# Fitting a minibinder to an MmcQ/YjbR family protein

How does a small protein grip a surface where exposed phenylalanine and methionine sit among arginines and aspartates? Nonpolar groups favor burial, while their charged neighbors need water or a partner. That is the problem posed by this site on an MmcQ/YjbR family DNA-binding protein from Actinomycetes.

Target sequence: MDLGELHELATSFDGVTRTTREGRARWELGGRLIAREVDATQVVVRVPFDLRDQLVLQHPDVFSVPRRFASHMLVVAALDSDDPDTRGALEEAVAGAWELQRHE

Starting 94-residue minibinder: SAEELYRKIREALAGDPEMLRRFREFLRKLRRGELTEEEAIRMRFLLQGFYDRVYDGEENITREEETPEAIYMAALLRAFEREVDRIVEEIRRR

Modelled complex:
């Protein structure tokens, strides 16, 4: 999938809007991060640690956690992964981000 | 042990009186067997939100090193997430 498809996915969740920071896409709920563009093929998604562990285990070709993010509720997602479940996995991640941020 | 975890979380919340009050209420209900599944899940979300707000540098993807405080708090939060899963399972099996 690509950034345009991620945009449609993210904004399908109630209240999620897109903005731009330093020329890169960012999706938010009430000013709180859902996801942000790294480049054309990678995004960072805001996920609780327990969901992050599940995503990495179940979809290791989509999700990864760089060492600098080990103690942050973030996961890197490859939009261009060969995993046929890439879209479904990203939907799960974005849904988790939405649940996290709606309980402000 | 769970009690050691709860003590460490109370210490971490000392600077946030509202969060500390909510966590103490959670513990009181847990000890009395009055805690609902919804309340347990809510406490997990509140602590995730506290960590997000206080320790987790939201969208920073630079190669900045993690602070010892963030590492410690992340470990406490992850342990609490597992403890909530255990508590919810116990409630569901009643």
């Amino acid at each position: 999938m690509d950034l345009g498809e991620l945009h449609e996915l993210a904004t399908s969740f109630d209240g999620v809007t897109r903005t731009t920071r330093e020329g890169r896409a960012r999706w938010e709920l009430g000013g709180r991060l859902i996801a942000r563009e790294v480049d054309a093929t990678q995004v960072v998604v805001r996920v609780p640690f327990d969901l992050r562990d599940q995503l990495v285990l179940q979809h290791p070709d989509v999700f990864s956690v760089p060492r600098r993010f080990a103690s942050h509720m973030l996961v890197v997602a490859a939009l261009d992964s060969d995993d046929p479940d890439t879209r479904g996995a990203l939907e799960e991640a974005v849904a988790g981000a939405w649940e996290l941020q709606r309980h402000e | 042990s769970a009690e050691e975890l709860y003590r460490k979380i109370r210490e971490a919340l000392a600077g946030d009186p509202e969060m500390l009050r909510r966590f103490r209420e959670f513990l009181r209900k847990l000890r009395r067997g009055e805690l609902t599944e919804e309340e347990a899940i809510r406490m997990r979300f509140l602590l995730q939100g506290f960590y997000d707000r206080v320790y987790d540098g939201e969208e920073n993807i630079t190669r900045e090193e993690e602070t010892p405080e963030a590492i410690y708090m992340a470990a406490l939060l992850r342990a609490f997430e597992r403890e909530v899963d255990r508590i919810v399972e116990e409630i569901r099996r009643r």

Every structure here, and every gain, loss or tie, is computed rather than measured. Each design is made from, and compared with, the best so far, called the incumbent. Substitutions carry forward only when their design replaces it.

## Design 1

Evaluate E58W with A74L: better binder, worse binder, or equivalent?

Prediction: Worse binder. In the incumbent, loop residue E58 forms a salt bridge with target R26, and A74 in helix 4 rests against target F49 and S71. The variant cannot be placed reliably. Lost charge pairing or crowding could be responsible.

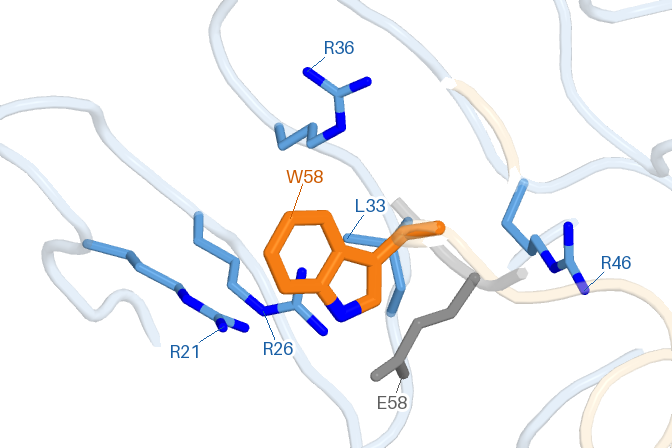
E58W near target R21, R26, L33, R36 and R46, with the old side chain gray, the new orange and target residues blue. Each close-up shows one of several predicted models, with close polar atoms joined by dashes; only those that persist from model to model count as bonds in the text.

## Design 2

Good or bad for binding: E59K?

Prediction: Neither good nor bad. Neither side chain at this loop position holds a steady target contact, which may explain why charge reversal is tolerated. Binder E58 gains a salt bridge to target R21, without evident benefit.

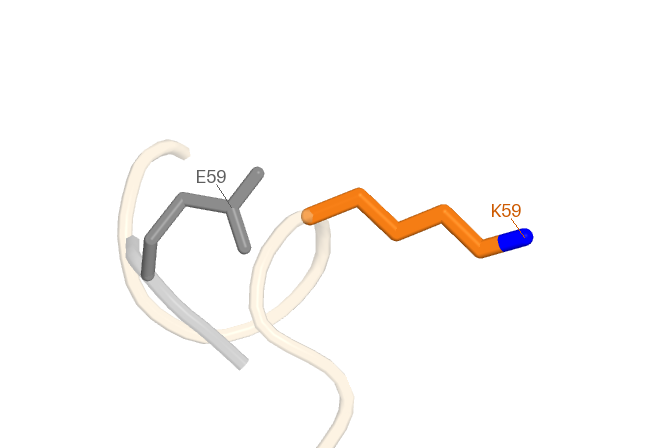
E59K, with the old binder overlaid on the new pose and no target residue close enough to draw.

## Design 3

Does binding survive A70E intact?

Prediction: Yes, and it improves. The helix 4 alanine only grazes target S71, whereas glutamate lies against target H72. Its longer reach seems to outweigh the loss of binder E66's hydrogen bond to the backbone of target A70. A70E joins the incumbent.

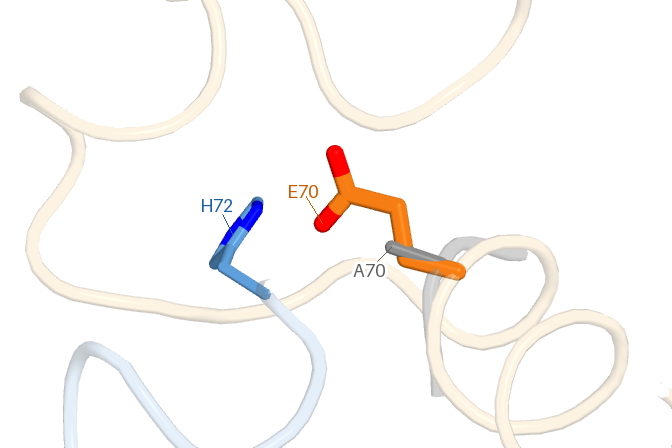
A70E beside target H72.

## Design 4

Verdict on F45H with E66F?

Prediction: Strongly detrimental. F45 in helix 3 contacts target E99 and H103, while loop residue E66 hydrogen-bonds to target S71. Histidine offers less nonpolar surface, and phenylalanine cannot make glutamate's side-chain hydrogen bonds. No dependable pose emerges, and either substitution could be at fault.

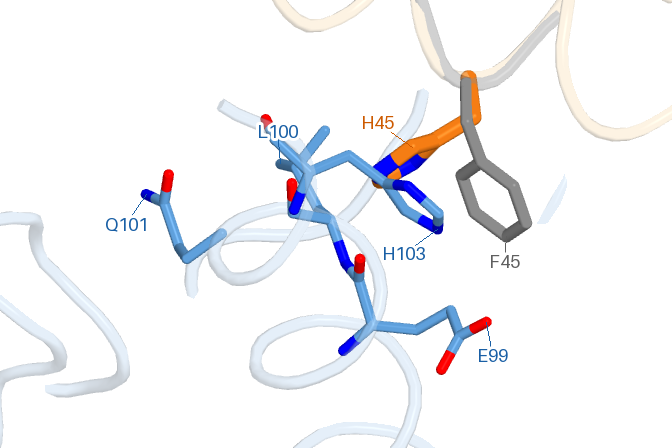
F45H overlaid on the earlier pose, near target E99, L100, Q101 and H103.

## Design 5

Evaluate E81Y: better binder, worse binder, or equivalent?

Prediction: Much worse binder. E81 in helix 4 sits against target F49 and D50, hydrogen-bonding to the latter's backbone despite their like charges. With tyrosine, the binder's placement becomes uncertain; the ring may be too bulky here.

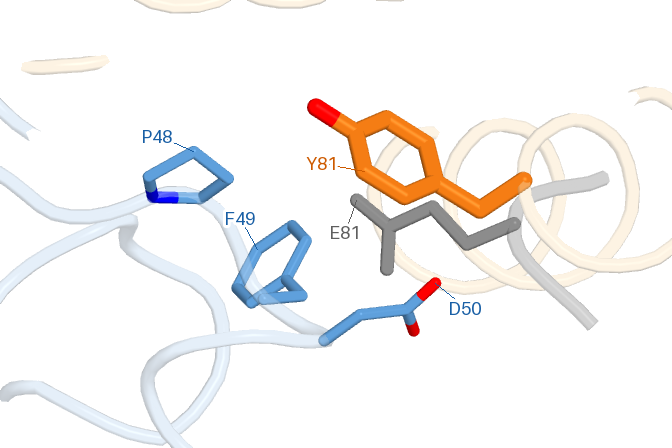
E81Y beside target P48, F49 and D50.

## Design 6

Good or bad for binding: D52I with D56E?

Prediction: Good. In helix 3, isoleucine gives up D52's salt bridge to target R46 but packs against target R46, M73 and L100. In the loop, E56 preserves D56's own bridge to that arginine. Added nonpolar contact with charge pairing retained may explain the gain, although binder R44 loses its bridge to target D50. Both substitutions carry forward, their contributions unresolved.

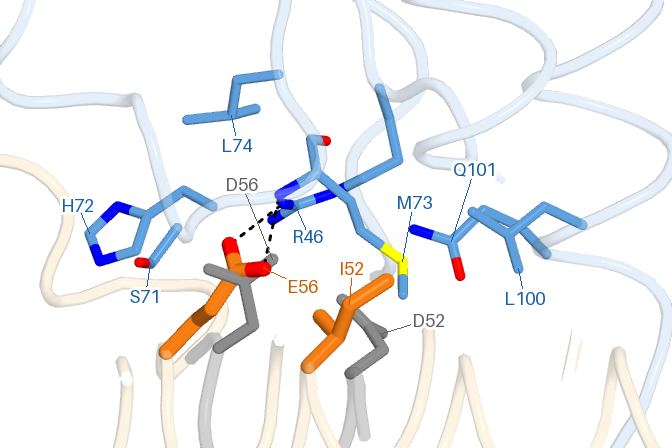
D52I and D56E with target residues including R46, H72, M73 and L100.

## Design 7

Does binding survive L77D intact?

Prediction: No, it weakens sharply. L77 in helix 4 nestles against target F49 and M73, and the aspartate variant has no trustworthy pose. Burying a carboxylate against these nonpolar groups probably costs its hydration and returns little.

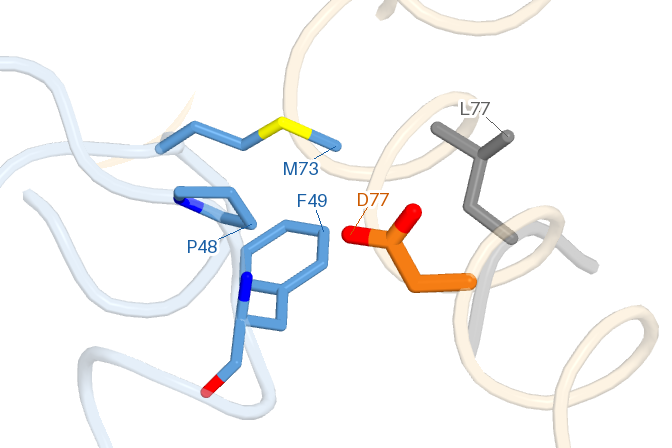
L77D overlaid on the earlier pose, near target P48, F49 and M73.

## Design 8

Verdict on R78F?

Prediction: Strongly detrimental. R78 in helix 4 lies along target F49 and pairs with target D53, despite the nearby positive charge of target R52. Phenylalanine keeps only the ring contact, and binder L77 parts from target M73. The missing salt bridge is a likely cause.

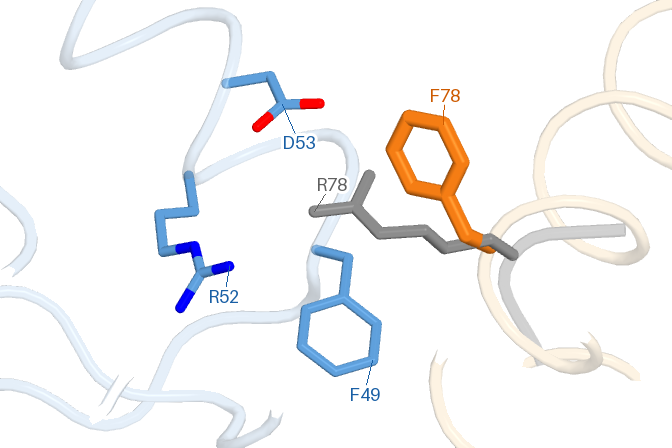
R78F beside target F49, R52 and D53.

## Design 9

Evaluate V88L: better binder, worse binder, or equivalent?

Prediction: Equivalent. Neither side chain at this helix 4 position consistently reaches the target. Elsewhere, binder R53 gains a salt bridge to target E104 and binder I52 loses touch with target L100, with no clear net effect.

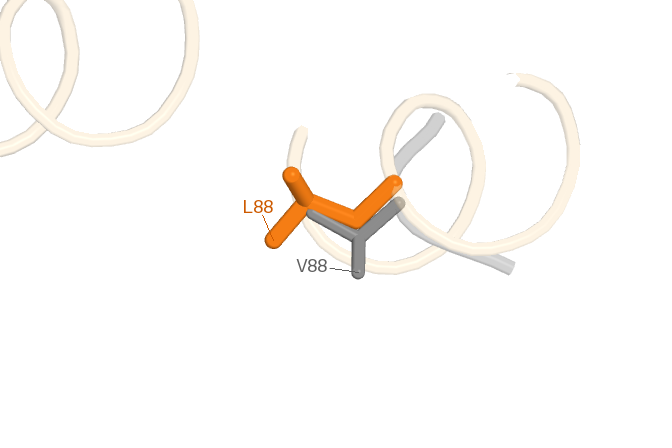
V88L, with no target residue close enough to draw.

## Design 10

Good or bad for binding: E66P?

Prediction: Neither good nor bad. Proline stays against target S71 but surrenders the loop glutamate's hydrogen bonds to it, along with contact to target A70. Those bonds apparently add little, or proline's rigidity compensates.

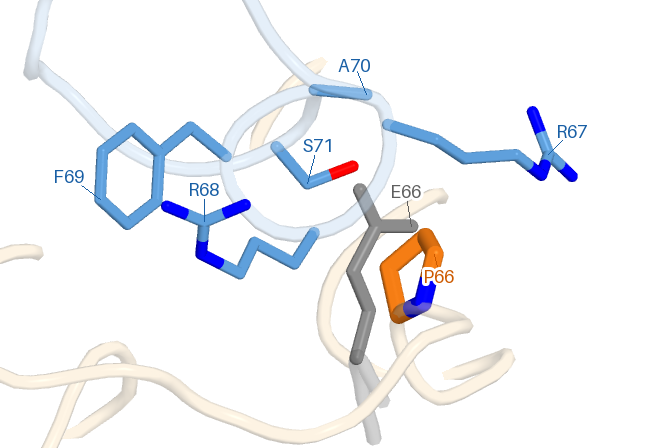
E66P alongside target R67 through S71.

## Design 11

Does binding survive F45Y intact?

Prediction: Yes, and it improves. Both rings reach from helix 3 to target E99, L100 and H103, so these contacts do not explain the gain. A hydroxyl may suit the partly polar surroundings, and binder E81 adds a hydrogen bond to the backbone of target F49. F45Y is kept.

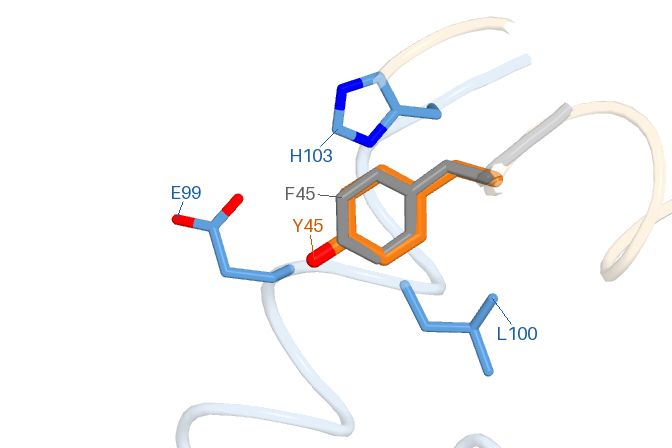
F45Y beside target E99, L100 and H103.

## Design 12

Verdict on L77V?

Prediction: Beneficial. Valine retains leucine's contacts with target F49 and M73, and binder R44 recovers its salt bridge to target D50. A smaller side chain that, unlike aspartate, stays nonpolar may let the helices settle more favorably. L77V enters the incumbent.

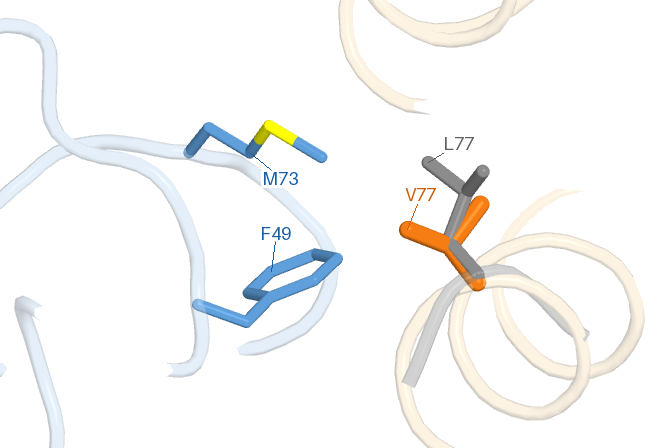
L77V beside target F49 and M73.

## Design 13

Evaluate I52A with E66S: better binder, worse binder, or equivalent?

Prediction: Better binder. Alanine merely brushes target R46, M73 and L100, where isoleucine packs, and serine keeps a hydrogen bond to target S71. Binder Y55 and E58 now meet target H72 in place of binder E56, which also loses its bond to the backbone of target M73. The smaller side chains may permit a better fit, though neither earns separate credit. Both carry forward.

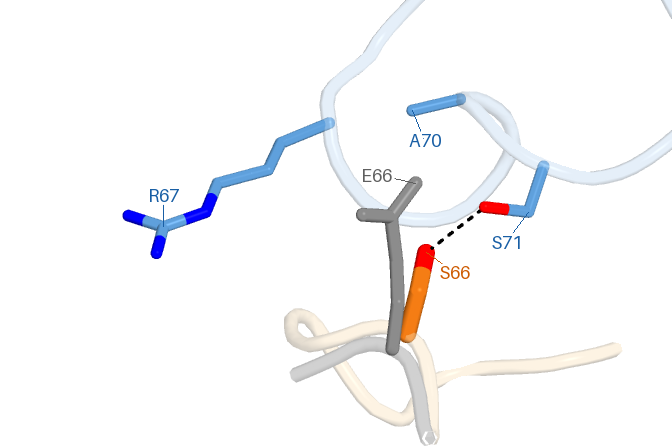
E66S near target R67, A70 and S71.

## Design 14

Good or bad for binding: T62W?

Prediction: Bad. The loop threonine hardly reaches target R68, while tryptophan leans on target R36 and F69. Binder E56 regains target H72 and M73, but binder Y55 and E58 leave that histidine, and binder Q48 loses its hydrogen bond to target D50. The large ring may force a less favorable arrangement.

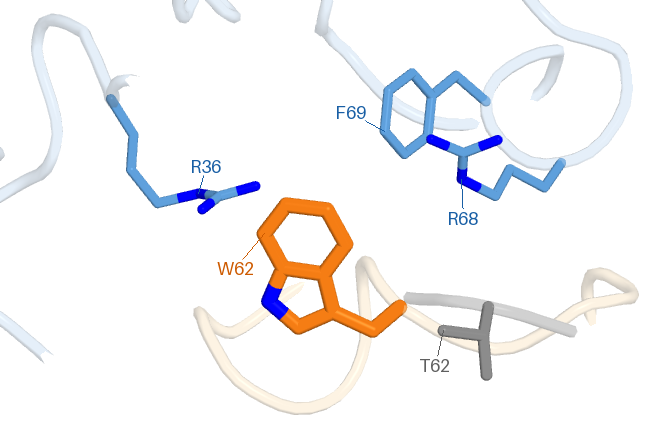
T62W near target R36, R68 and F69.

## Design 15

Does binding survive E56W with E59S intact?

Prediction: No, it weakens. In the incumbent, both loop glutamates pair with target R26, and E56 also pairs with target R46. Tryptophan only skims the latter, and serine retains just a hydrogen bond from its backbone to target R36. Losing these salt bridges together plausibly explains the decline.

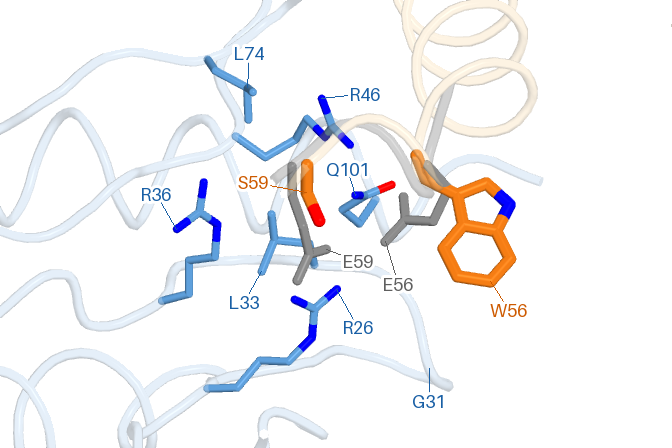
E56W and E59S with target residues including R26, L33, R36 and R46.

## Design 16

Verdict on E59K in the present incumbent?

Prediction: Neutral. Unlike in design 2, E59 now engages target R26, L33 and R36, and lysine forfeits all three. These contacts appear dispensable, which points to E56W as the likelier culprit in design 15 without proving it.

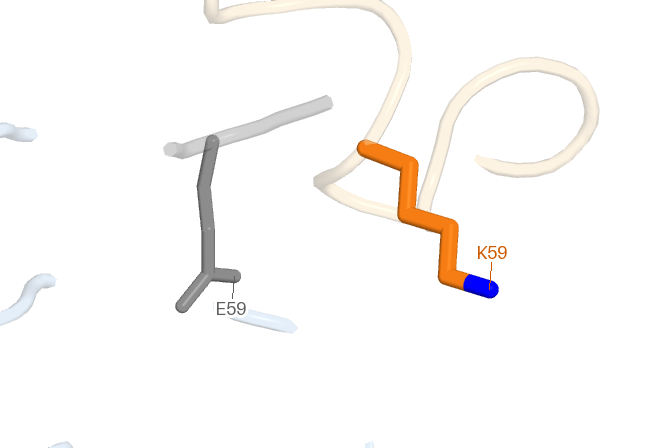
E59K, with the old binder superimposed on the new pose and no target residue within drawing range.

## Design 17

Evaluate E81S: better binder, worse binder, or equivalent?

Prediction: Equivalent. Serine exchanges glutamate's packing and bonds to the backbone of target F49 and D50 for a hydrogen bond to D50. Binder R44 and Q48 lose their links to that aspartate, and binder D85 approaches it. Removing E81's repulsion may offset these costs, and serine avoids tyrosine's bulk.

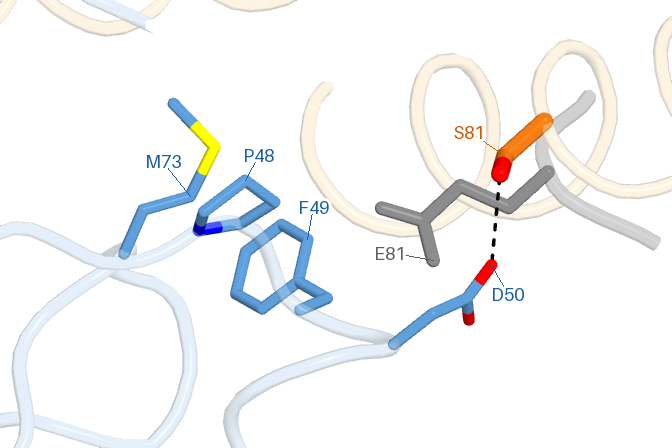
E81S near target P48, F49, D50 and M73.

## Design 18

Good or bad for binding: Q48E with E81S?

Prediction: Neither good nor bad. In helix 3, glutamate preserves glutamine's packing against target P48 and M73 but lacks its hydrogen bond to target D50, which serine again engages. Since E81S alone is also neutral, Q48E appears to change little.

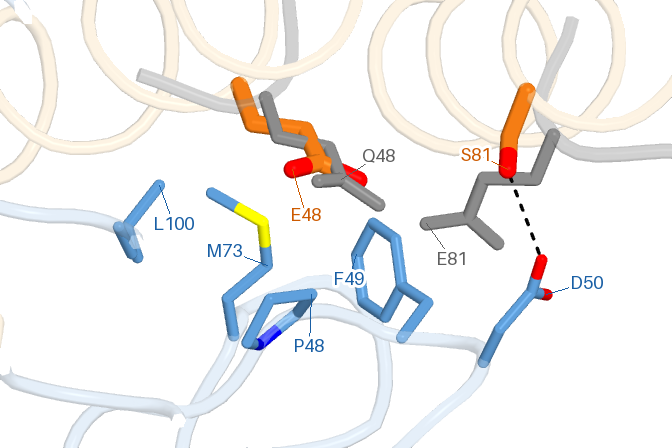
Q48E and E81S near target P48, F49, D50, M73 and L100.

## What does this target want from a binder?

The best overall is design 13, carrying F45Y, D52A, D56E, E66S, A70E and L77V. It is predicted to bind far better than the start, with a confidently modelled interface.

Final sequence: SAEELYRKIREALAGDPEMLRRFREFLRKLRRGELTEEEAIRMRYLLQGFYARVYEGEENITREESTPEEIYMAALVRAFEREVDRIVEEIRRR

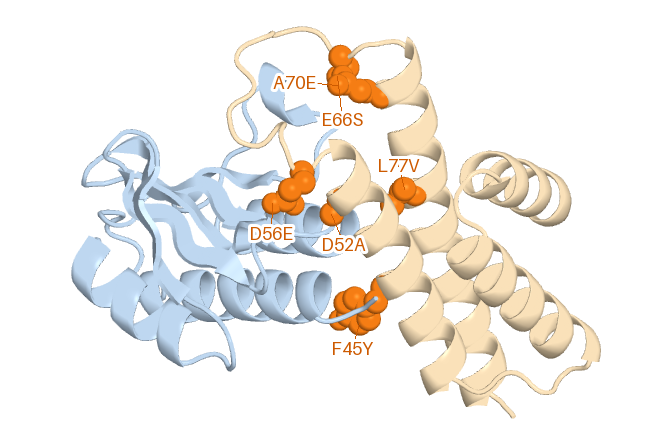
The final complex, target pale blue and binder pale orange, with side chains that differ from the start as orange spheres.

The predictions favor compact nonpolar contact around target F49 and M73. Valine does best at binder position 77, alongside binder Y51 and A74, while R78 supplies both packing and a salt bridge to target D53. Tyrosine is favored at binder position 45, against target E99, L100 and H103, and glutamate at 70, against target H72. An acid at binder position 56 appears useful opposite target R26 and R46, and alanine at 52 with serine at 66 is favored, though both lessons rest on paired substitutions.

Binder positions 59 and 88 tolerate the single substitutions tried, and 81 accepts serine. The predictions argue against aspartate at 77, phenylalanine in place of the arginine at 78, and bulky aromatic rings at 62 or 81.